Designing a minibinder against a Campylobacter YopX family protein

The starting design is a 70-residue helical minibinder that rests its third and fourth helices against a YopX family protein from Campylobacter. Every complex described here is a computed model, so every binding outcome is a prediction rather than a measurement.

Target sequence: MREIKFRAWLESLQVMVFVHKIEFLDGRNYKIFFKNLQNGEYIDCALAPSSLISRSSAKGDRFVLMQYTGEVDQNGIEICEGDVVISYDTDALPGDEGIIVFQEGALGFLSDEKEFFPFTDTPAGSMDIVGNIHKNPGFLLEKKNERN

Starting binder: MNYTAEEIVESAIDVLLENIEFFEEQEDALHDFIQAVADRARENGATPEDLVAYYGMIVKAYHEGREARQ

This is the structural model for those sequences.
């Protein structure tokens, strides 16, 4: 069973923060609360319609909210949505890179070839976190170039 | 001429408060403005921790300014 925790990529700052609280308002509006690392104060965040699906006005700043999976990688590091991992499946795949996504109703591994494996099919303990899609966007592009 | 990151943030708050209607109505205006402020603060030595603190100051001032105009 997974612990319910979140992180957020603050797009304007290009900084990752740990989310301590989410306050849901009316409609699609919500606030996230994260901790100021220098003084320990919580900071309200504005509304963040970061999706093309959202029809709300852009009255706040933009951030990407990501959920922790409740799983840990081979080094005991908590795995979160948007993490870039190498999956070491000793029976089938000798280290395959992909990203952790929520797809088809489950959290799991999406390979470079776009095949989805939920954690029930691919154990998190055989994975190694190597980055995330926000801090390391060039990592995915660089890998595609290396294949060619 | 040379501004500290703190002076940049103080000036940014003044601009936001003078132009609240613009920032409320224009898509991505607040995002783009804060990004520009963060870039300038970073150029003047702001760490990621500094930027989070400055973000809190800016967002708090903006929300308080919006509420005061209702």
């Amino acid at each position: 069973m997974r612990e319910i925790k979140f992180r957020a990529w603050l797009e304007s700052l290009q900084v990752m923060v740990f989310v301590h609280k989410i306050e849901f308002l009316d409609g699609r509006n919500y606030k996230i609360f994260f901790k100021n690392l220098q003084n320990g104060e919580y900071i309200d965040c504005a509304l963040a319609p970061s999706s093309l699906i959202s029809r709300s006005s852009a009255k706040g700043d933009r951030f990407v909210l990501m959920q922790y999976t409740g799983e840990v990688d081979q080094n005991g590091i908590e795995i979160c949505e948007g993490d870039v991992v190498i999956s070491y499946d000793t029976d089938a795949l000798p280290g395959d890179e992909g990203i952790i996504v929520f797809q088809e109703g489950a959290l799991g591994f999406l390979s470079d070839e776009k095949e989805f494996f939920p954690f029930t099919d691919t154990p998190a303990g055989s994975m190694d976190i190597v980055g995330n899609i926000h801090k390391n966007p060039g990592f995915l592009l660089e890998k595609k170039n290396e294949r060619n | 001429m040379n501004y500290t990151a703190e002076e940049i943030v103080e000036s940014a708050i003044d601009v936001l408060l003078e132009n609240i209607e613009f920032f409320e109505e224009q898509e991505d205006a607040l995002h783009d403005f804060i990004q520009a402020v963060a870039d300038r603060a970073r150029e003047n030595g702001a760490t990621p921790e500094d930027l989070v603190a400055y973000y809190g100051m800016i967002v708090k001032a903006y929300h308080e300014g919006r509420e005061a105009r209702q």

Binder helix 3 lies along two target loops, E11 to L13 and G60 to R62. Helix 4 reaches target F34 and C45, both in strands, and Q38 in a loop. Each variant is built on the best design so far, called the template, and compared with it. Replacements are always in the binder.

1. M1->S/D14->E/Q35->K. Q35 in helix 3 rests against target S12, while M1 and D14 have no lasting contacts. The predicted direction for binding is upward, and this variant becomes the template. K35 still meets S12 and the other two stay uninvolved, so the contacts do not explain the gain.

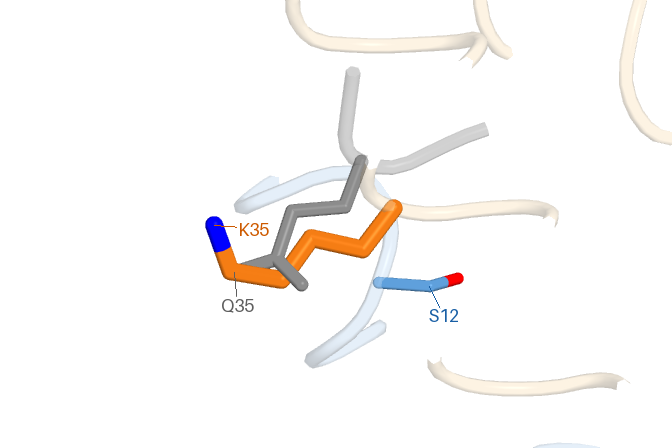
Q35->K beside target S12, with the old side chain gray, the new one orange and the target blue. In every panel, a dashed line is a polar contact in that particular model; the discussion ignores those that don't recur across predictions.

2. I34->N/V59->M/H63->K. I34 in helix 3 touches target S12; in helix 4, V59 touches target L47 and H63 grazes target A48. This variant is predicted to bind better and becomes the template. N34 hydrogen-bonds to target D61, M59 loses contact, and K63 forms a salt bridge with target D44, despite the like charge of target K31 nearby. Either new pairing with an acidic residue could account for the gain.

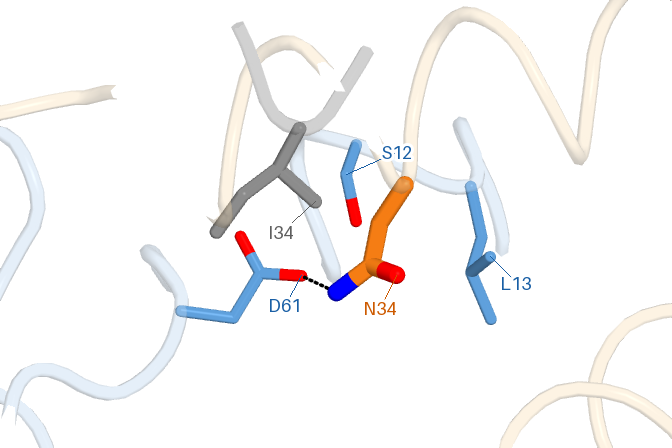
I34->N beside target S12, L13 and D61.

3. N34->I/M59->V/Y62->N. N34 bonds to target D61, while M59 and Y62 lack stable partners. My read is a probable loss in predicted affinity. I34 returns to target S12, the binder shifts, and K63 loses its salt bridge. Giving up both polar pairings is the likely cost.

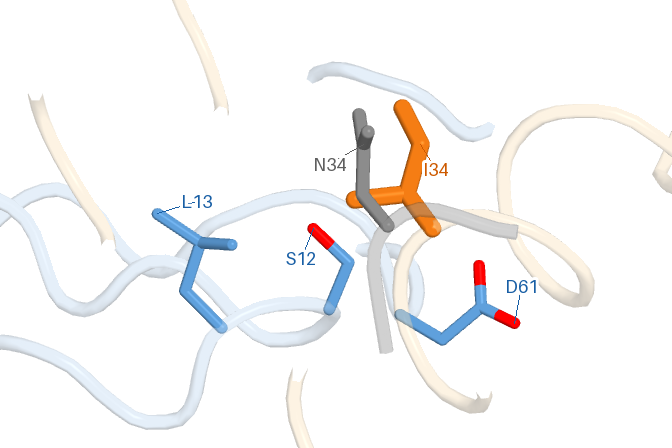
N34->I beside target S12, L13 and D61.

4. V52->A/A53->K/R66->K. In helix 4, V52 sits against target F34, A53 meets target Q38, and R66 is free. Predicted binding moves sharply downward. A52 only brushes the hydrophobic patch around F34, and K53 lies against target N36. Alanine may be too small to cover the patch, though its effect is not isolated.

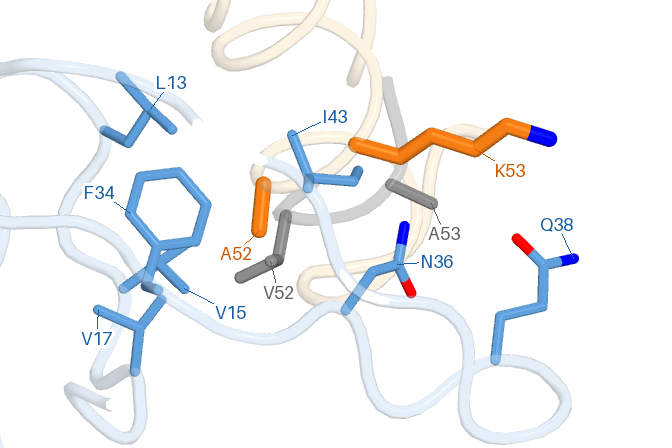
V52->A/A53->K near target F34, N36 and Q38.

5. F23->Y/V52->M/G56->V. F23 in helix 2 grazes target K59, V52 meets target F34, and G56 in helix 4 skims target I43. This variant is expected to bind far worse. Y23 makes no lasting contact, M52 spreads over target V15, V17 and F34, and V56 meets target N36 and I43. Binder P48 and A53 lose their contacts, suggesting that the added bulk disturbs the seating of helix 4.

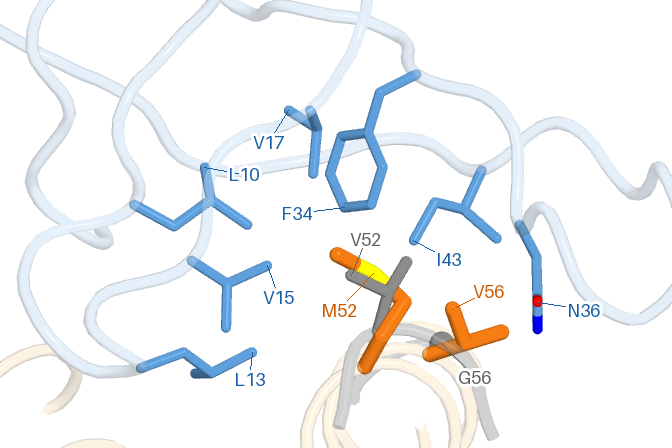
V52->M/G56->V near target V15, V17, F34, N36 and I43.

6. H31->N/F33->H/M57->R. H31 in helix 3 touches target E11, S12 and R62 and hydrogen-bonds to D61; F33 and M57 have no stable partners. I read this as a probable gain in computed affinity, and the variant becomes the template. N31 lies against target R62 and bonds to its backbone, while H33 and R57 stay free. The compact amide may fit this loop better, although the other replacements could contribute indirectly.

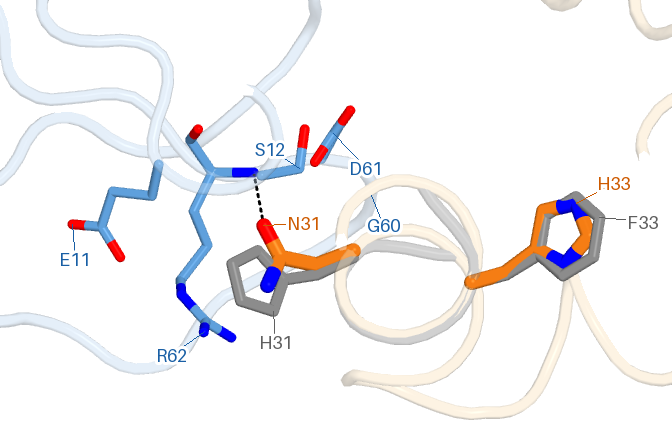
H31->N/F33->H with target E11, S12, D61 and R62.

7. N31->S/N34->I/A53->K. The asparagines bond to target R62 and D61, respectively, and A53 touches target Q38. The direction of modeled binding is steeply downward. S31 bonds to D61, I34 meets target S12 and L13, and K53 bonds to Q38 as binder D50 lets go of it. The new hydrogen bonds apparently do not make up for the old ones.

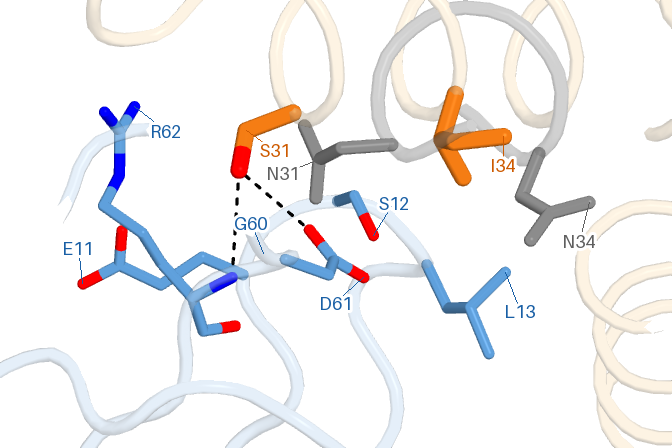
N31->S/N34->I near target S12, L13, D61 and R62.

8. L30->Y/K35->L/D50->T. In helix 3, L30 rests on target G60 and K35 on target S12; D50 in helix 4 bonds to target Q38. The prediction is much weaker binding. Y30 loses contact, L35 and T50 keep only glancing ones, and the shifted binder loses the salt bridge from its D28 to target R62. Tyrosine may be too bulky beside G60, and threonine too short to bond to Q38.

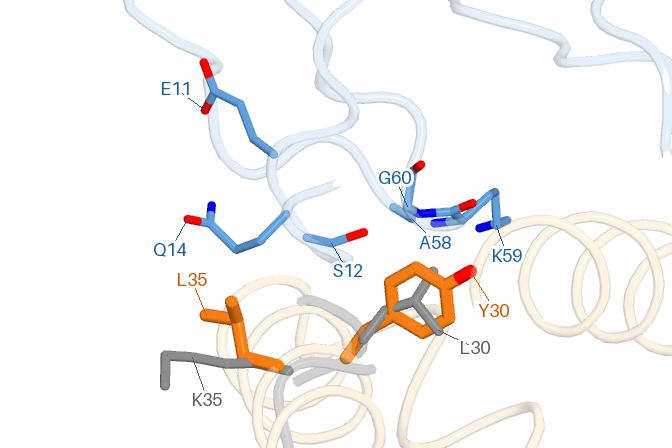
L30->Y/K35->L near target S12, Q14 and G60, with the old binder laid onto the new pose.

9. H33->F/N34->T/K35->Q. H33 is free, N34 bonds to target D61, and K35 touches target S12. My read is a large loss in predicted affinity. Yet F33 stays free, T34 bonds to both S12 and D61, and Q35 still meets S12. The contacts leave this unexplained; a bond to D61 is evidently no guarantee.

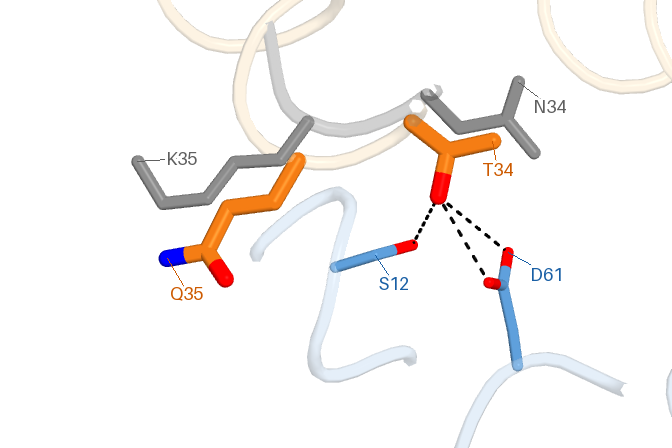
N34->T/K35->Q beside target S12 and D61.

10. R42->N/L51->I/Y55->K. R42 in helix 3 bonds to the backbone of target L13. In helix 4, L51 grazes target L13 and V15, while Y55 nestles among target L13, F34 and I43 and bonds to D61. Predicted binding falls steeply, and the binder has no reliable placement. Lysine probably cannot stand in for a ring that both covers hydrophobic surface and positions a hydroxyl, though losing R42 may matter too.

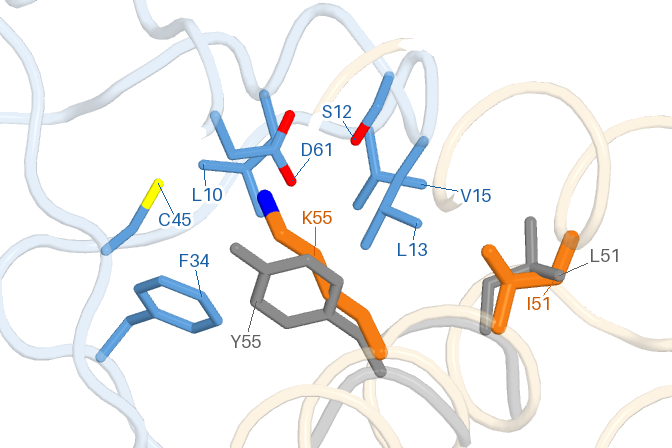
L51->I/Y55->K laid onto the template's pose, near target L13, V15, F34 and D61.

11. N31->T/N34->S/A38->M. The asparagines bond to target R62 and D61, and A38 in helix 3 touches target L13. This variant is modeled to bind far worse. M38 still meets L13, but T31 touches R62 without a hydrogen bond and S34 loses contact. The shorter hydroxyl side chains seem unable to reproduce the amides' geometry.

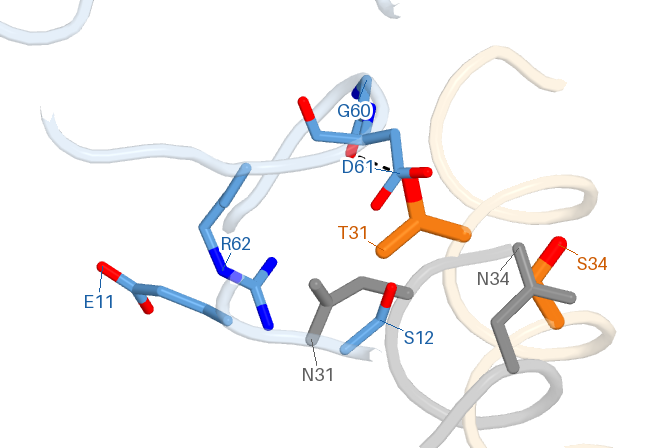
N31->T/N34->S near target S12, D61 and R62.

12. E27->K/D28->E/D50->N. E27, in the loop before helix 3, bonds to target S57; D28 pairs with target R62, and D50 with target Q38. I read a large drop in computed affinity. No dependable arrangement emerges. Reversing a charge near target K59 and R62 may be unfavorable, but the subtler replacements could also disrupt bonds.

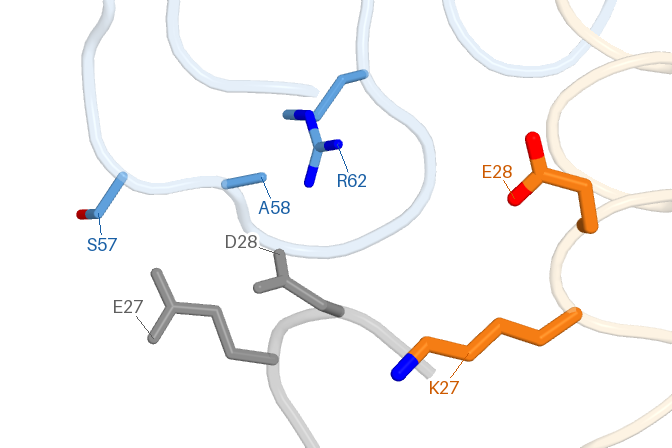
E27->K/D28->E laid onto the template's pose, near target S57, A58 and R62.

13. A38->R/R42->H/A53->S. A38 touches target L13, R42 bonds to its backbone, and A53 meets target Q38. The predicted direction is downward. H42 loses contact, but R38 takes over the backbone bond and also bonds to target Q14, while S53 bonds to target N36. An arginine one helical turn away may compensate only in part.

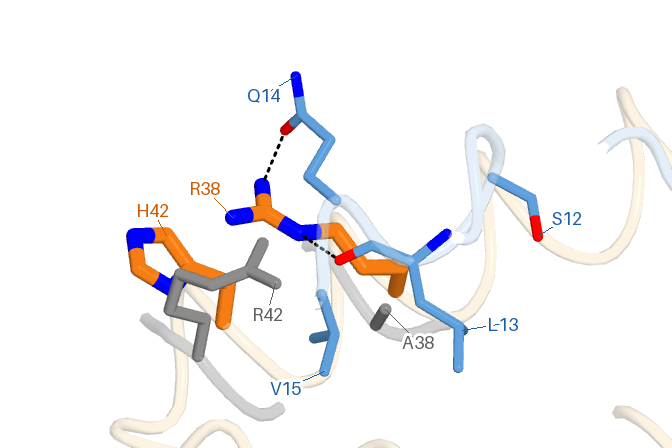
A38->R/R42->H beside target L13 and Q14.

14. L51->K/Y55->E/K63->T. L51 skims target L13 and V15, Y55 spans the hydrophobic patch and target D61, and K63 pairs with target D44. This variant is predicted to bind far worse. Its position on the target is uncertain. Charges probably suit the patch poorly, and E55 could also repel D61.

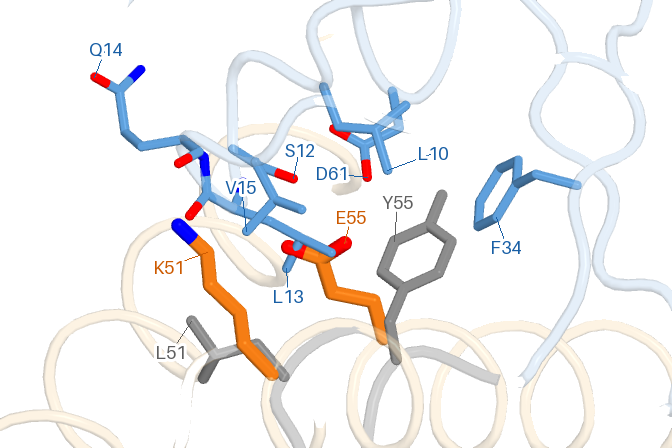
L51->K/Y55->E laid onto the template's pose, near target L13, V15, F34 and D61.

15. L30->Q/V52->A/K63->R. The old residues meet target G60, F34 and D44, respectively. My read is a large loss in expected affinity. The model finds no convincing placement. Arginine keeps the positive charge, so reduced hydrophobic packing at binder positions 30 and 52 is the likelier cause.

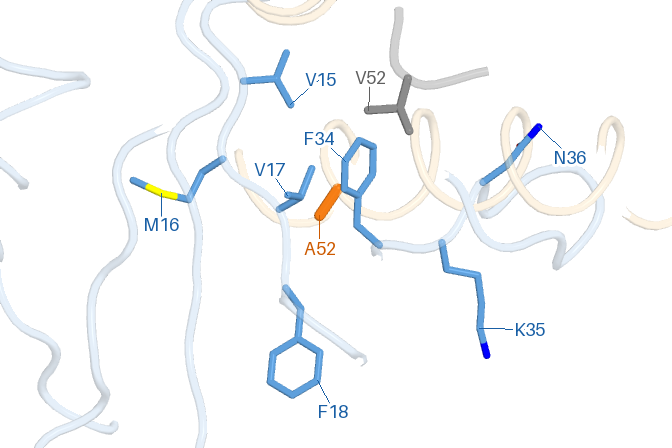
V52->A laid onto the template's pose, near target V15, V17 and F34.

16. E27->M/L30->V/A38->E. E27 bonds to target S57, L30 rests on target G60, and A38 on target L13. Computed binding turns sharply downward, with no trustworthy pose to inspect. Plausibly, methionine forfeits the hydrogen bond, valine falls short of G60, and glutamate sits poorly against a leucine.

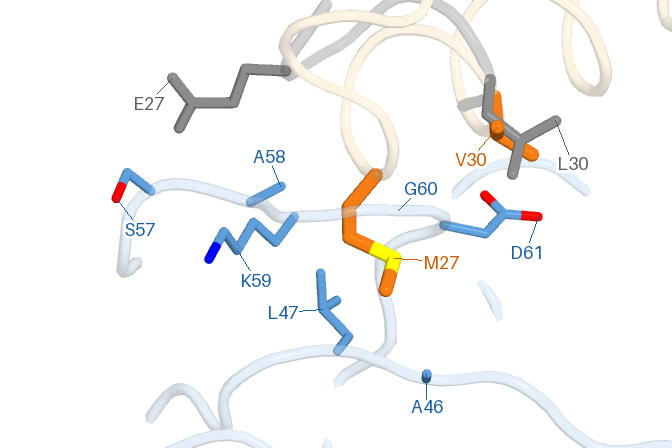
E27->M/L30->V laid onto the template's pose, near target S57, A58 and G60.

17. L51->R/A53->N/G56->V. L51 grazes target L13 and V15, A53 meets target Q38, and G56 skims target I43. This variant is expected to bind much more weakly. R51 brushes L13, N53 bonds to target N36 and the L37 backbone, and V56 meets target C45. However, the binder shifts and its A38 and R42 leave L13. As in variant 5, a side chain at position 56 may crowd the interface.

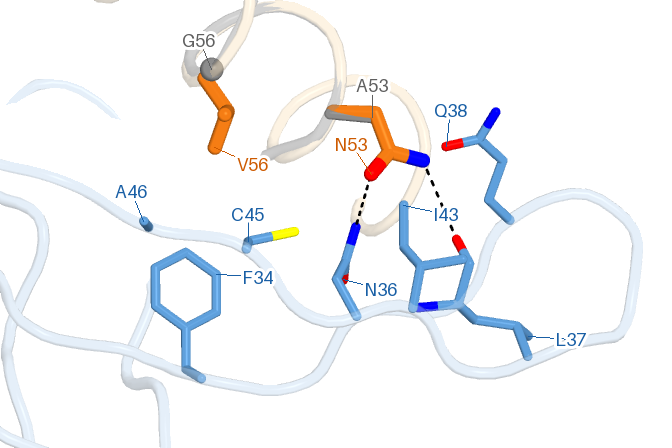
A53->N/G56->V near target N36, L37, Q38 and C45, with the old binder laid onto the new pose.

18. N34->I/K60->D/K63->H. N34 bonds to target D61, K60 in helix 4 is free, and K63 pairs with target D44. I read a large loss in modeled affinity. I34 rests on target S12, and neither D60 nor H63 finds a partner. The same pairings vanish as in variant 3, which suggests that they matter without separating their contributions.

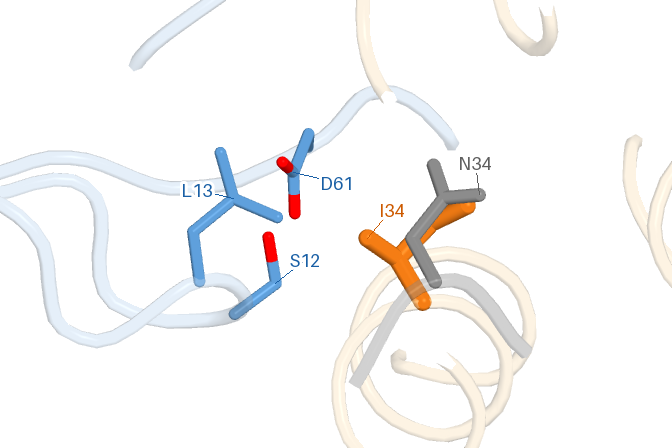
N34->I beside target S12, L13 and D61.

19. E27->L/R42->F/A53->S. E27 bonds to target S57, R42 bonds to the backbone of target L13, and A53 touches target Q38. The predicted direction is strongly downward, and the binder cannot be placed with confidence. Leucine and phenylalanine side chains cannot make those hydrogen bonds, which may loosen both ends of helix 3.

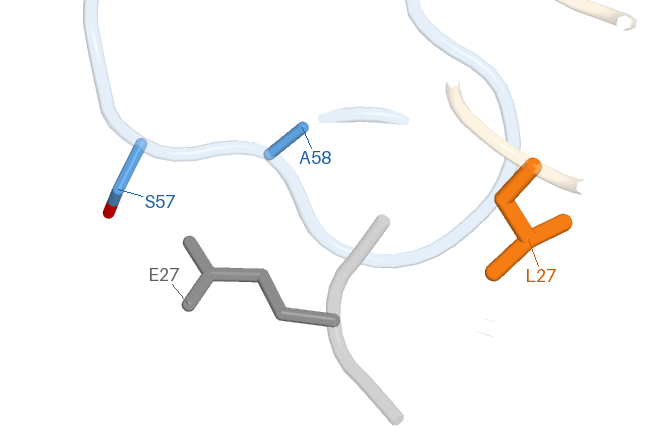
E27->L laid onto the template's pose, near target S57 and A58.

The best design is variant 6, which also carries the replacements of variants 1 and 2. It is predicted to bind far better than the starting design, with a confidently modeled interface.

Final binder: SNYTAEEIVESAIEVLLENIEFFEEQEDALNDHNKAVADRARENGATPEDLVAYYGRIMKAYKEGREARQ

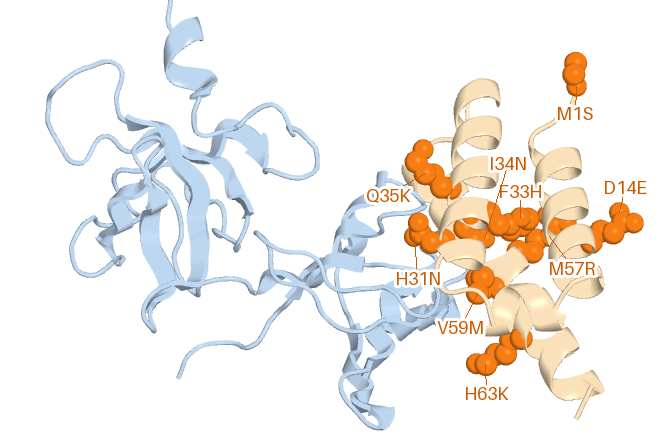
The final complex, with the target pale blue, the binder pale orange and side chains that differ from the start as orange spheres.

The predictions favor a closely fitted hydrophobic center surrounded by polar contacts, although each preference is inferred from replacements made in groups. At the center, they favor the binder's aromatic Y55 against target L13, F34, I43 and D61, a medium-sized V52 on target F34, and small residues at binder positions 38, 53 and 56.

Along helix 3, they favor leucine at 30 against target G60, asparagines at 31 and 34 for the target's R62 backbone and D61, and arginine at 42 for its L13 backbone. At the rim, the binder's acidic E27, D28 and D50 meet target S57, R62 and Q38, while its K35 and K63 meet target S12 and D44.

The predictions disfavor charges at binder positions 51 and 55, shrinking or enlarging V52, adding bulk at 56, and exchanging the asparagines for serine, threonine or, at 34, isoleucine. Extra contacts seem to offer little when they displace those that already seat the two helices.